A lone cysteine sits beside a phenylalanine on a helix of the target, a DUF3077 domain-containing protein from Gammaproteobacteria. The binder was an antibody Fv. All structures and binding outcomes here were computed, and none came from an assay.

Target sequence: MLKIVPDPPSPQDHAHFLEDTLVRALEYAFCALTVANQAVQLKPRSPGAILMLAAAHEMEAVRTLLESALAQVQHSAQTPSEPPTLH

Starting Fv: VH: QVQLVQSGAEVKKPGSSVKVSCKASGGTFNYLFTHWVRQAPGQGLEWIGRILPRYNVIKYNQKFKGRATITADKSTSTAYMELSSLRSEDTAVYYCARHAHPLLSIMAYWGQGTLVTVSS VL: QIQLTQSPSSLSASVGDRVTITCSASSSVGEIYWYQQKPGKAPKAWIYYTDELASGVPSRFSGSGSGTDYTLTISSLQPEDFATYYCQQDSSYPYTFGGGTKVEIK

Backbone model:
């Protein structure tokens, strides 16, 4: 018996699906940065804290790129459709 | 702990609009989804929509698209839900609810509810 | 879009009884969430992700299921458990709730 799989998203759902995916990634980035900051505060001057700050800096860069992508998706979804041609 | 305090009960006429507020204290308002859910007298729960304030990401239940407007004011940690063209069947308690954590997809904190009565 | 059908819609049970509430989805969902609501009060988060108890929820509660069929079980009903229980899905918009199961004292 074939396994029943949900229908794939329709083309008009791609912007909605991408927006939700980016939000999910930003949630993970936020939580990773929170954990990193907490780990640094446990032993602030340790060699491990220095490495964690470097990792946090790179995660902040990832967050910034994700935010830019989300803004692009949001802007594209708000762009009005072209008027229909009369012909 | 997170507290959600909603605006007071309202009595409205059909065809008018209502705007319910939900002020959050404690926690990180901007990074957590705020949901709006209603419950008609003696009935179950109905999801209206949600907002993620930091990125202004909003989803609506299609049933309310065109009548519901969800917004947030990050400076006051307040979410709003406005419902226009009110009908008697819109009489319900309106709740705001929030996630406890960005990765936990449950409405962990609930406001006390706002009774909106729509009558002629 | 996805309808959640709870069964039974109400039940009467005695303290100490084992209670099982079902939640059936009209199509497959990834996870189910459960809420407890007492009269005049807002719902309370009860079970996350099908089987994870919310903070402060007694261990007599459990959740299970997958696909379209999910359950909430109370192994030994206590007086404070008399309430209405709702399931909820977030796999597809709009998010939907089950119709509720009212658990009453016999």
């Amino acid at each position: 018996m074939l396994k029943i799989v949900p229908d794939p998203p329709s083309p008009q759902d791609h912007a909605h699906f991408l927006e939700d995916t980016l939000v999910r990634a930003l949630e993970y980035a936020f939580c990773a940065l929170t954990v990193a900051n907490q780990a640094v505060q446990l032993k602030p001057r340790s060699p491990g804290a220095i490495l964690m700050l470097a990792a946090a800096h790179e995660m902040e860069a990832v967050r910034t790129l994700l935010e830019s992508a989300l803004a692009q998706v949001q802007h594209s979804a708000q762009t009005p459709s072209e008027p229909p041609t009369l012909h | 702990q997170v507290q959600l305090v909603q605006s007071g009960a309202e009595v409205k006429k059909p065809g008018s609009s209502v705007k319910v507020s939900c002020k959050a204290s404690g926690g990180t308002f901007n990074y957590l989804f705020t949901h709006w859910v209603r419950q008609a007298p003696g009935q179950g729960l109905e999801w209206i929509g949600r907002i993620l304030p930091r990125y202004n990401v909003i989803k609506y239940n299609q049933k309310f698209k065109g009548r519901a407007t969800i917004t947030a004011d990050k400076s006051t940690s307040t979410a709003y839900m406005e419902l226009s063209s009110l009908r008697s069947e819109d009489t319900a308690v309106y709740y705001c609810a929030r996630h406890a954590h960005p990765l936990l997809s449950i409405m962990a904190y609930w406001g006390q509810g706002t009774l909106v009565t729509v009558s002629s | 879009q996805i309808q959640l059908t709870q069964s039974p819609s109400s039940l009467s049970a005695s303290v100490g009884d084992r209670v099982t509430i079902t939640c059936s989805a009209s199509s497959s969902v990834g996870e189910i969430y459960w809420y407890q609501q007492k009269p005049g009060k807002a719902p309370k988060a009860w079970i996350y992700y099908t089987d994870e108890l919310a903070s402060g929820v007694p261990s007599r509660f459990s959740g299970s299921g997958s696909g379209t069929d999910y359950t909430l079980t109370i192994s030994s009903l206590q007086p404070e458990d008399f309430a209405t229980y709702y399931c909820q899905q977030d796999s597809s918009y709009p998010y939907t709730f089950g119709g509720g199961t009212k658990v009453e004292i016999k």

Binder residues are marked heavy or light and numbered sequentially along each chain, not by an antibody scheme. Each round was compared with the parent sequence, meaning the best design up to that point, and its substitutions were carried forward only if the variant ranked higher.

In round 1, heavy Y55M and light Y93L were predicted to leave the Fv binding less tightly. Both removed a tyrosine, from CDR-H2 and CDR-L3 respectively. Neither the starting Fv nor the variant could be placed reliably on the target, so contacts offered no explanation.

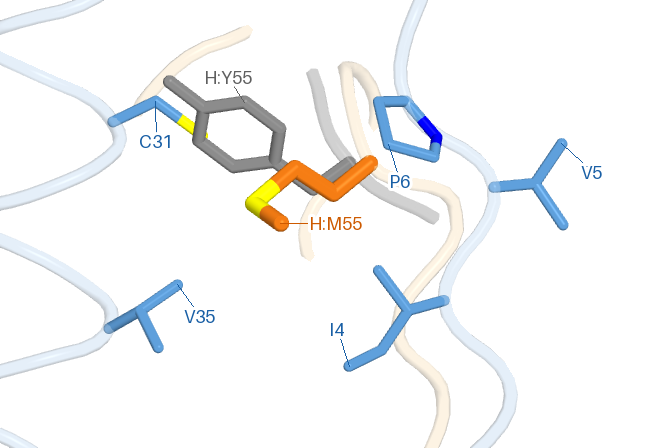
Heavy Y55M near target I4, V5, P6, C31 and V35, with the parent overlaid on the variant's pose, the old side chain gray, the new one orange and target residues blue. In every panel, a dashed line is a polar contact in that particular model; the text counts only contacts that most of the models share.

The round 2 variant, heavy R54K with heavy P102Y, was modelled as a worse binder than the parent sequence. It kept a positive charge in CDR-H2 and put a bulky ring in CDR-H3, but its position on the target remained too uncertain to interpret.

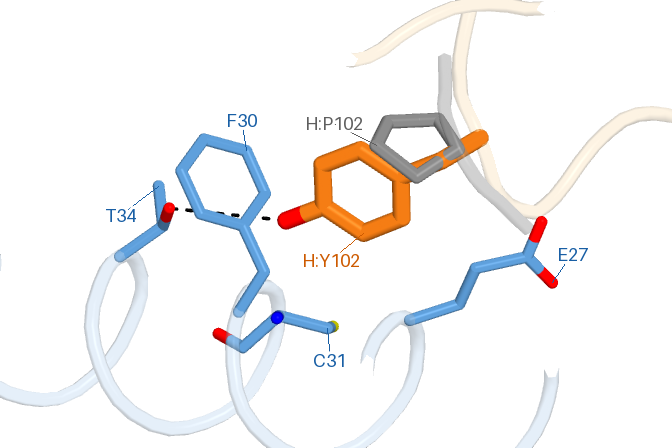
Heavy P102Y with target E27, F30, C31 and T34.

Round 3 introduced heavy T28L and light E31Y. Predicted binding improved, and both entered the parent sequence. The Fv now took a well-defined pose, in which heavy L28 of CDR-H1 grazed target F30 and light Y31 of CDR-L1 made no lasting contact. Leucine plausibly suited the phenyl ring better than threonine, but so light a touch hardly explained the gain.

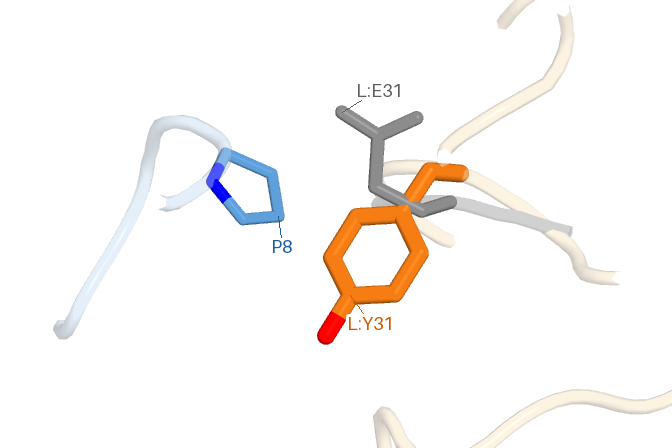
Light E31Y near target P8, with the parent overlaid on the variant's pose.

In round 4, heavy F33L and heavy N56L were expected to leave binding much weaker. In the parent sequence, heavy F33 had rested against target V23 and heavy N56 had just reached target Q74. The variant had no dependable pose. Losing the aromatic packing may have mattered, though the substitutions were not tested separately.

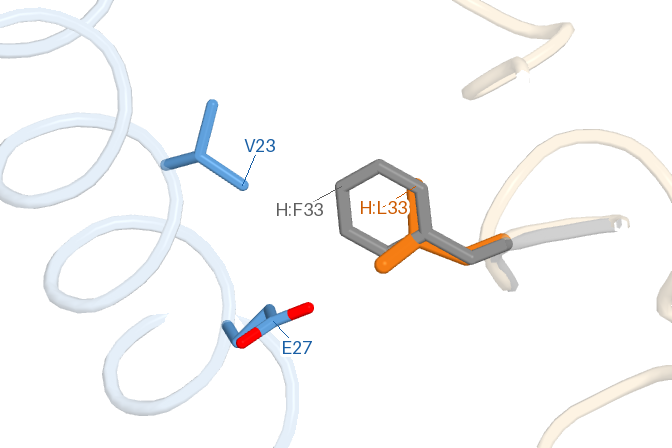
Heavy F33L near target V23 and E27, with the variant overlaid on the parent's pose.

With heavy L52V and heavy N56T, the round 5 variant was computed to be a far worse binder. Heavy L52 had also leaned on target V23, and heavy N56 had brushed target Q74, but the variant could not be placed with confidence. Valine may have been too short, or the β-branched replacements may have distorted CDR-H2.

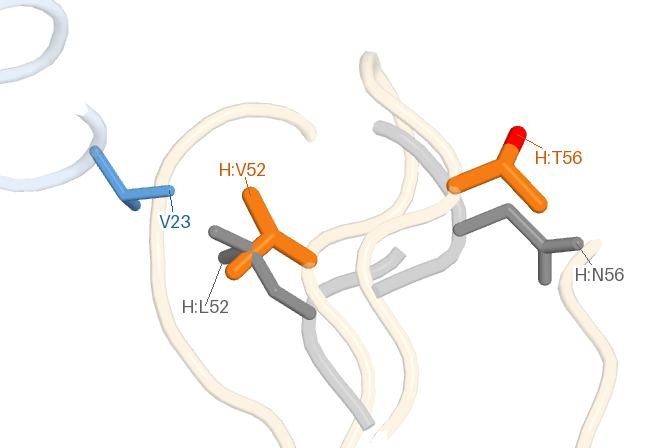
Heavy L52V and heavy N56T with target V23.

Round 6 changed the Fv by heavy L28T and heavy L103G. A large predicted loss followed, and the pose became uncertain. The first substitution restored threonine where leucine had only skimmed target F30. The second stripped away a CDR-H3 side chain that had nestled against target E27, Y28 and C31, making it the likelier cause.

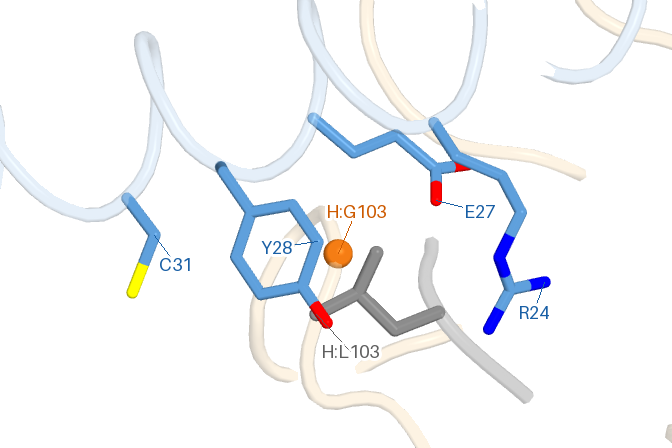
Heavy L103G with target R24, E27, Y28 and C31.

In round 7, heavy Y31E and heavy H101Q were predicted to make binding much tighter, and both were kept. Heavy E31 lay against target F30, as the tyrosine had. Heavy H101 had contacted target C31, whereas the glutamine met target L2 and K3 and hydrogen-bonded to the K3 backbone. The pose shifted, and the backbone of heavy L103 gained a hydrogen bond to target E27. The flexible amide may have helped secure the target's N-terminal tail, although neither substitution could be credited alone.

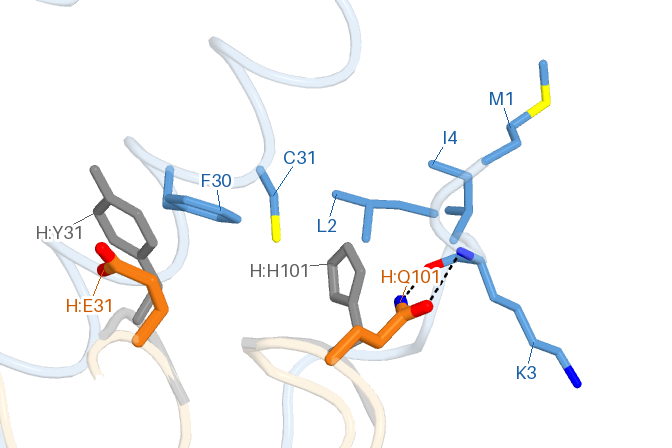
Heavy H101Q and heavy Y31E with target L2, K3, F30 and C31.

The round 8 variant, light G30L with light Y93K, was a far worse predicted binder than the parent sequence. Light Y93 had packed against target D20, and the lysine formed a salt bridge there instead. Light L30 grazed target D7 and P8, where glycine had made no steady contact, and heavy R54 came near the like-charged target R63. The new contacts did not explain the loss; perhaps CDR-L1 needed glycine's backbone freedom.

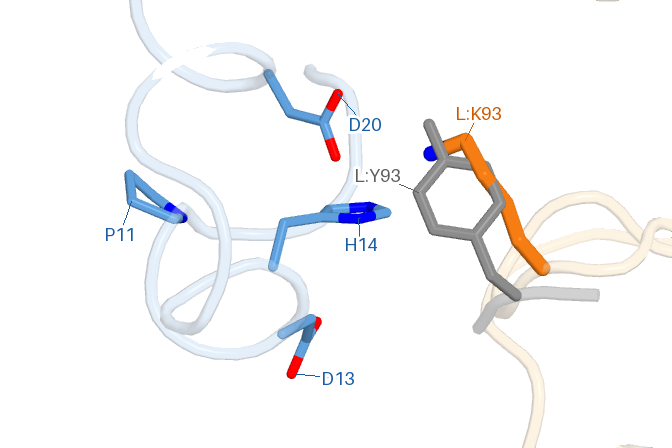
Light Y93K with target P11, D13, H14 and D20.

Round 9 brought heavy F33Y and heavy K59A. There was essentially no net effect on modelled binding, and the parent sequence stood. Despite a shifted pose, heavy Y33 kept the packing against target V23, suggesting that either aromatic ring would serve. Alanine gave up only the faint contacts of heavy K59 with target H16, E19 and D20.

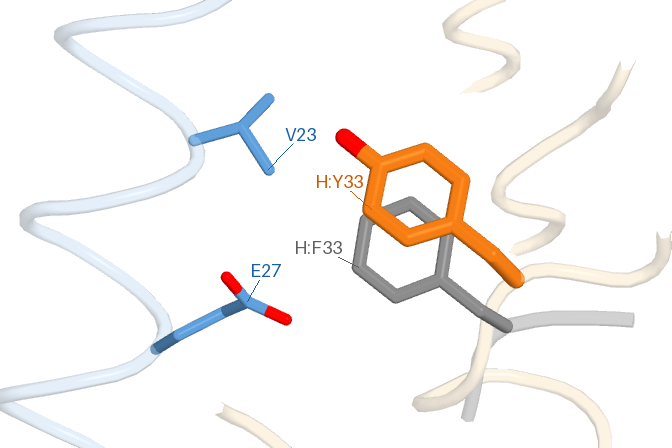
Heavy F33Y with target V23 and E27.

In round 10, heavy N56D and heavy P102A were computed to loosen binding greatly. Heavy P102 had sat against target E27, F30 and C31, but the Fv now adopted a different pose, with the alanine just reaching target V35 and Q38. Heavy D56 lost the marginal contact with target Q74. Proline's compact, rigid ring may have both fitted the helix surface and shaped CDR-H3.

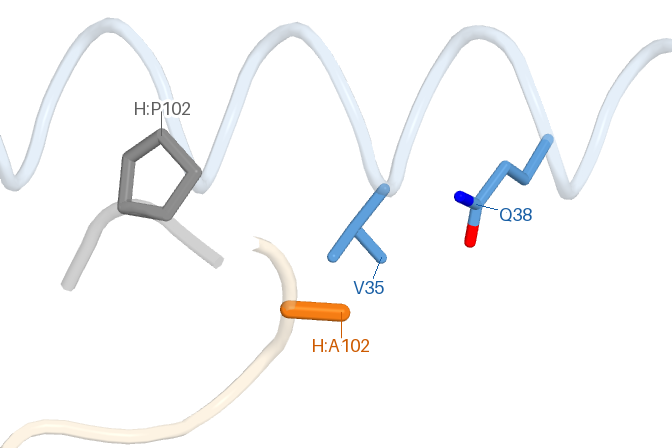
Heavy P102A near target V35 and Q38, with the parent overlaid on the variant's pose.

Carrying heavy K59N and heavy L103G, the round 11 variant was modelled as a worse binder. Heavy N59 kept only a faint touch on target E19. In a shifted pose, heavy G103 merely brushed target V5, P6 and E27, without the leucine's packing or backbone hydrogen bond, and heavy P102 came off target C31. Together with round 6, this suggested that the leucine helped seat the loop.

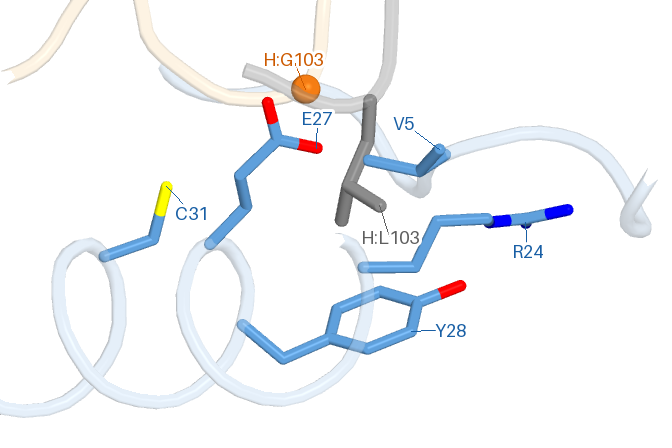
Heavy L103G with target V5, R24, E27, Y28 and C31.

Round 12 introduced heavy L104I and light S91G. Predicted binding stayed about level, and neither was kept. The pose shifted, and heavy I104 settled against target V5, which leucine had only grazed. Light G91 traded serine's slight contacts with target S10 and P11 for equally slight ones with Q12 and D13. Both positions appeared to tolerate these modest changes.

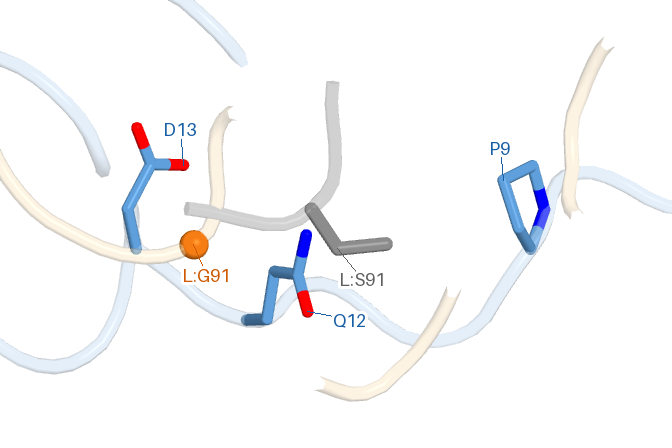
Light S91G with target P9, Q12 and D13.

In round 13, heavy Y55K and light Y49L were expected to leave the Fv binding far less tightly. Heavy Y55 had packed against target L26, E67 and L70, with a hydrogen bond to E67 and a backbone hydrogen bond to Q74. Light Y49 of CDR-L2 had covered target V5 and P6. No reliable pose remained, possibly because neither lysine nor leucine could replace a broad, flat ring.

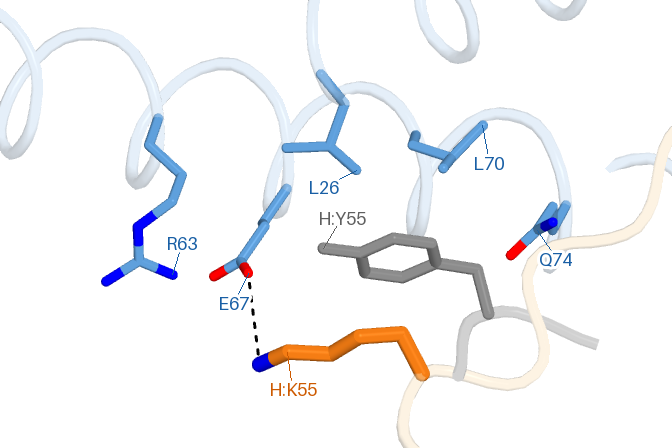
Heavy Y55K with target L26, R63, E67, L70 and Q74.

The round 14 variant, heavy P102D with heavy L104F, was computed to be a much poorer binder than the parent sequence. In a different pose, heavy D102 only skimmed target V35, and heavy F104 lost the leucine's touch on target V5. Aspartate was probably ill suited to the proline's place, between the acidic target E27 and the nonpolar F30 and C31.

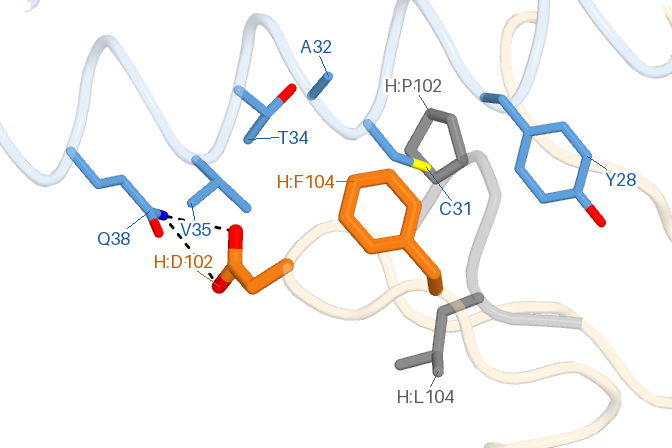
Heavy P102D and heavy L104F near target Y28, C31, V35 and Q38, with the parent overlaid on the variant's pose.

Round 15 changed the Fv by heavy E31M and light Y93R. Predicted binding improved, and both were carried forward. Heavy E31 had packed only against target F30, whereas methionine also reached L26 and E27, as might suit a flexible, uncharged chain. Light R93 replaced tyrosine's packing on target D20 with a salt bridge. The gain came despite a shift that took heavy L52 off target V23, broke a hydrogen bond from light Y48 to target K3, and brought heavy R54 near target R63. Since lysine had made the same bridge in round 8, that bridge was evidently no guarantee of improvement.

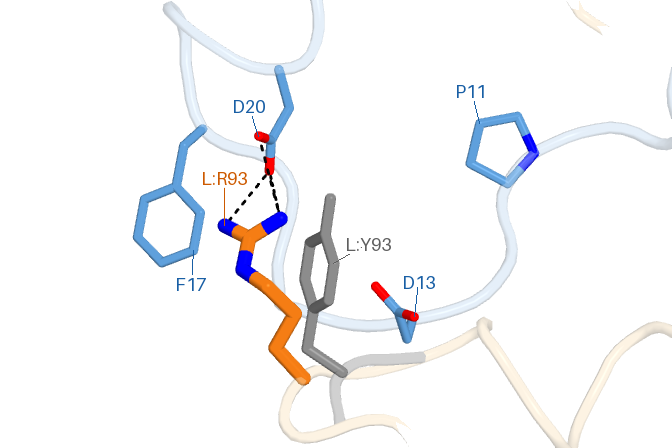
Light Y93R with target P11, D13, F17 and D20.

In round 16, heavy R54Y and light R93N were predicted to weaken binding. Heavy Y54 avoided the like-charge approach to target R63 but reduced a salt bridge with target E67 to a graze, and light N93 lost the bridge to target D20. As the pose shifted, heavy K59 switched its own bridge from target E19 to D20, and heavy M31 left target L26 and E27. The lost charge pairs and packing seemed to outweigh any relief from repulsion.

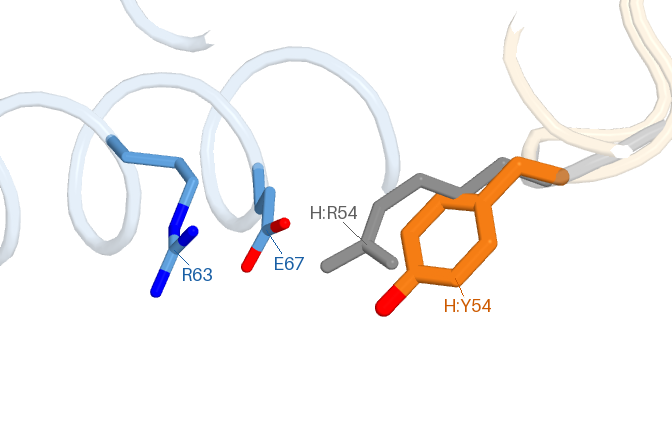
Heavy R54Y with target R63 and E67.

With heavy M31R and light G30S, the round 17 variant was modelled as a far worse binder. Heavy R31 held target F30 but not L26 or E27, suggesting that this patch preferred an uncharged chain. The shifted pose returned heavy L52 to target V23. Light S30, like the glycine, had no steady target contact, so any cost there was probably indirect.

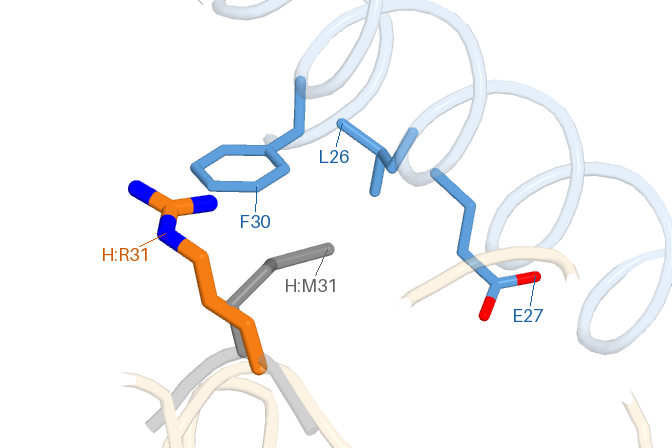
Heavy M31R with target L26, E27 and F30.

Round 18 brought heavy F33M and heavy P102N. Computed binding fell sharply. Heavy M33 kept target V23, added R24 and E27, and made a backbone hydrogen bond to E27. In the shifted pose, heavy L32 met target F30, heavy L52 met target V23, and light D90 formed a salt bridge with target R24. However, heavy N102 left the proline's site and only grazed target V35, heavy L103 lost its hydrogen bond, and heavy M31 came off target L26 and E27. New contacts apparently could not make up for unseating CDR-H3.

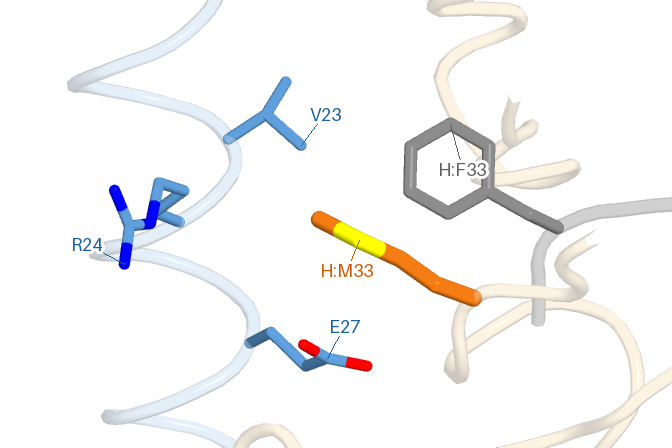
Heavy F33M with target V23, R24 and E27.

The best design overall came from round 15 and was predicted to bind far better than the start, with a confidently modelled interface. Its net substitutions were heavy T28L, Y31M and H101Q, and light E31Y and Y93R.

Final Fv: VH: QVQLVQSGAEVKKPGSSVKVSCKASGGLFNMLFTHWVRQAPGQGLEWIGRILPRYNVIKYNQKFKGRATITADKSTSTAYMELSSLRSEDTAVYYCARHAQPLLSIMAYWGQGTLVTVSS VL: QIQLTQSPSSLSASVGDRVTITCSASSSVGYIYWYQQKPGKAPKAWIYYTDELASGVPSRFSGSGSGTDYTLTISSLQPEDFATYYCQQDSSRPYTFGGGTKVEIK

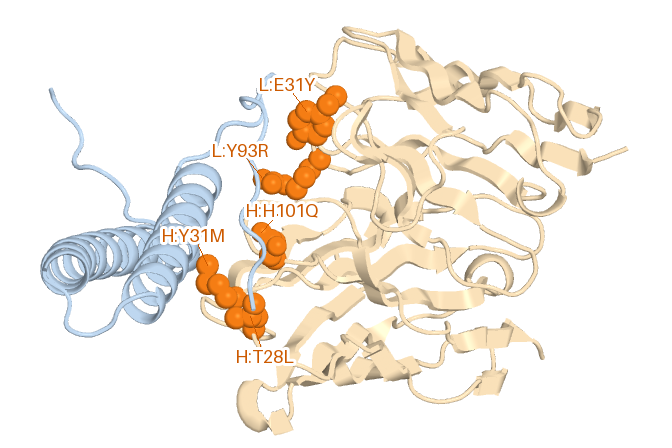
The whole final complex, with the target pale blue, the binder pale orange and side chains that differ from the start as orange spheres.

Against this target, the predictions favored nonpolar packing on the helix around target L26, E27, Y28, F30 and C31, supplied by heavy P102, L103, M31 and L28. They favored an aromatic ring at heavy 33, which joined heavy V57 on target V23, and a tyrosine at heavy 55 to combine packing with hydrogen bonding around target E67 and L70. Along the N-terminal tail, the amide of heavy Q101 bonded to the backbone of target K3, light Y49 covered target P8 and P9, and light Y31 also met P9. Basic side chains answered the acids: heavy R54 with target E67, heavy K59 with target E19, and light R93 with target D20.

The predictions disfavored every variant that replaced heavy P102, L103, Y55 or R54, removed the ring at heavy 33, or put arginine at heavy 31. Variants replacing heavy N56 or light G30 also fared badly, although those residues made little or no contact. Because all substitutions came in pairs, each preference at a single position remained an inference.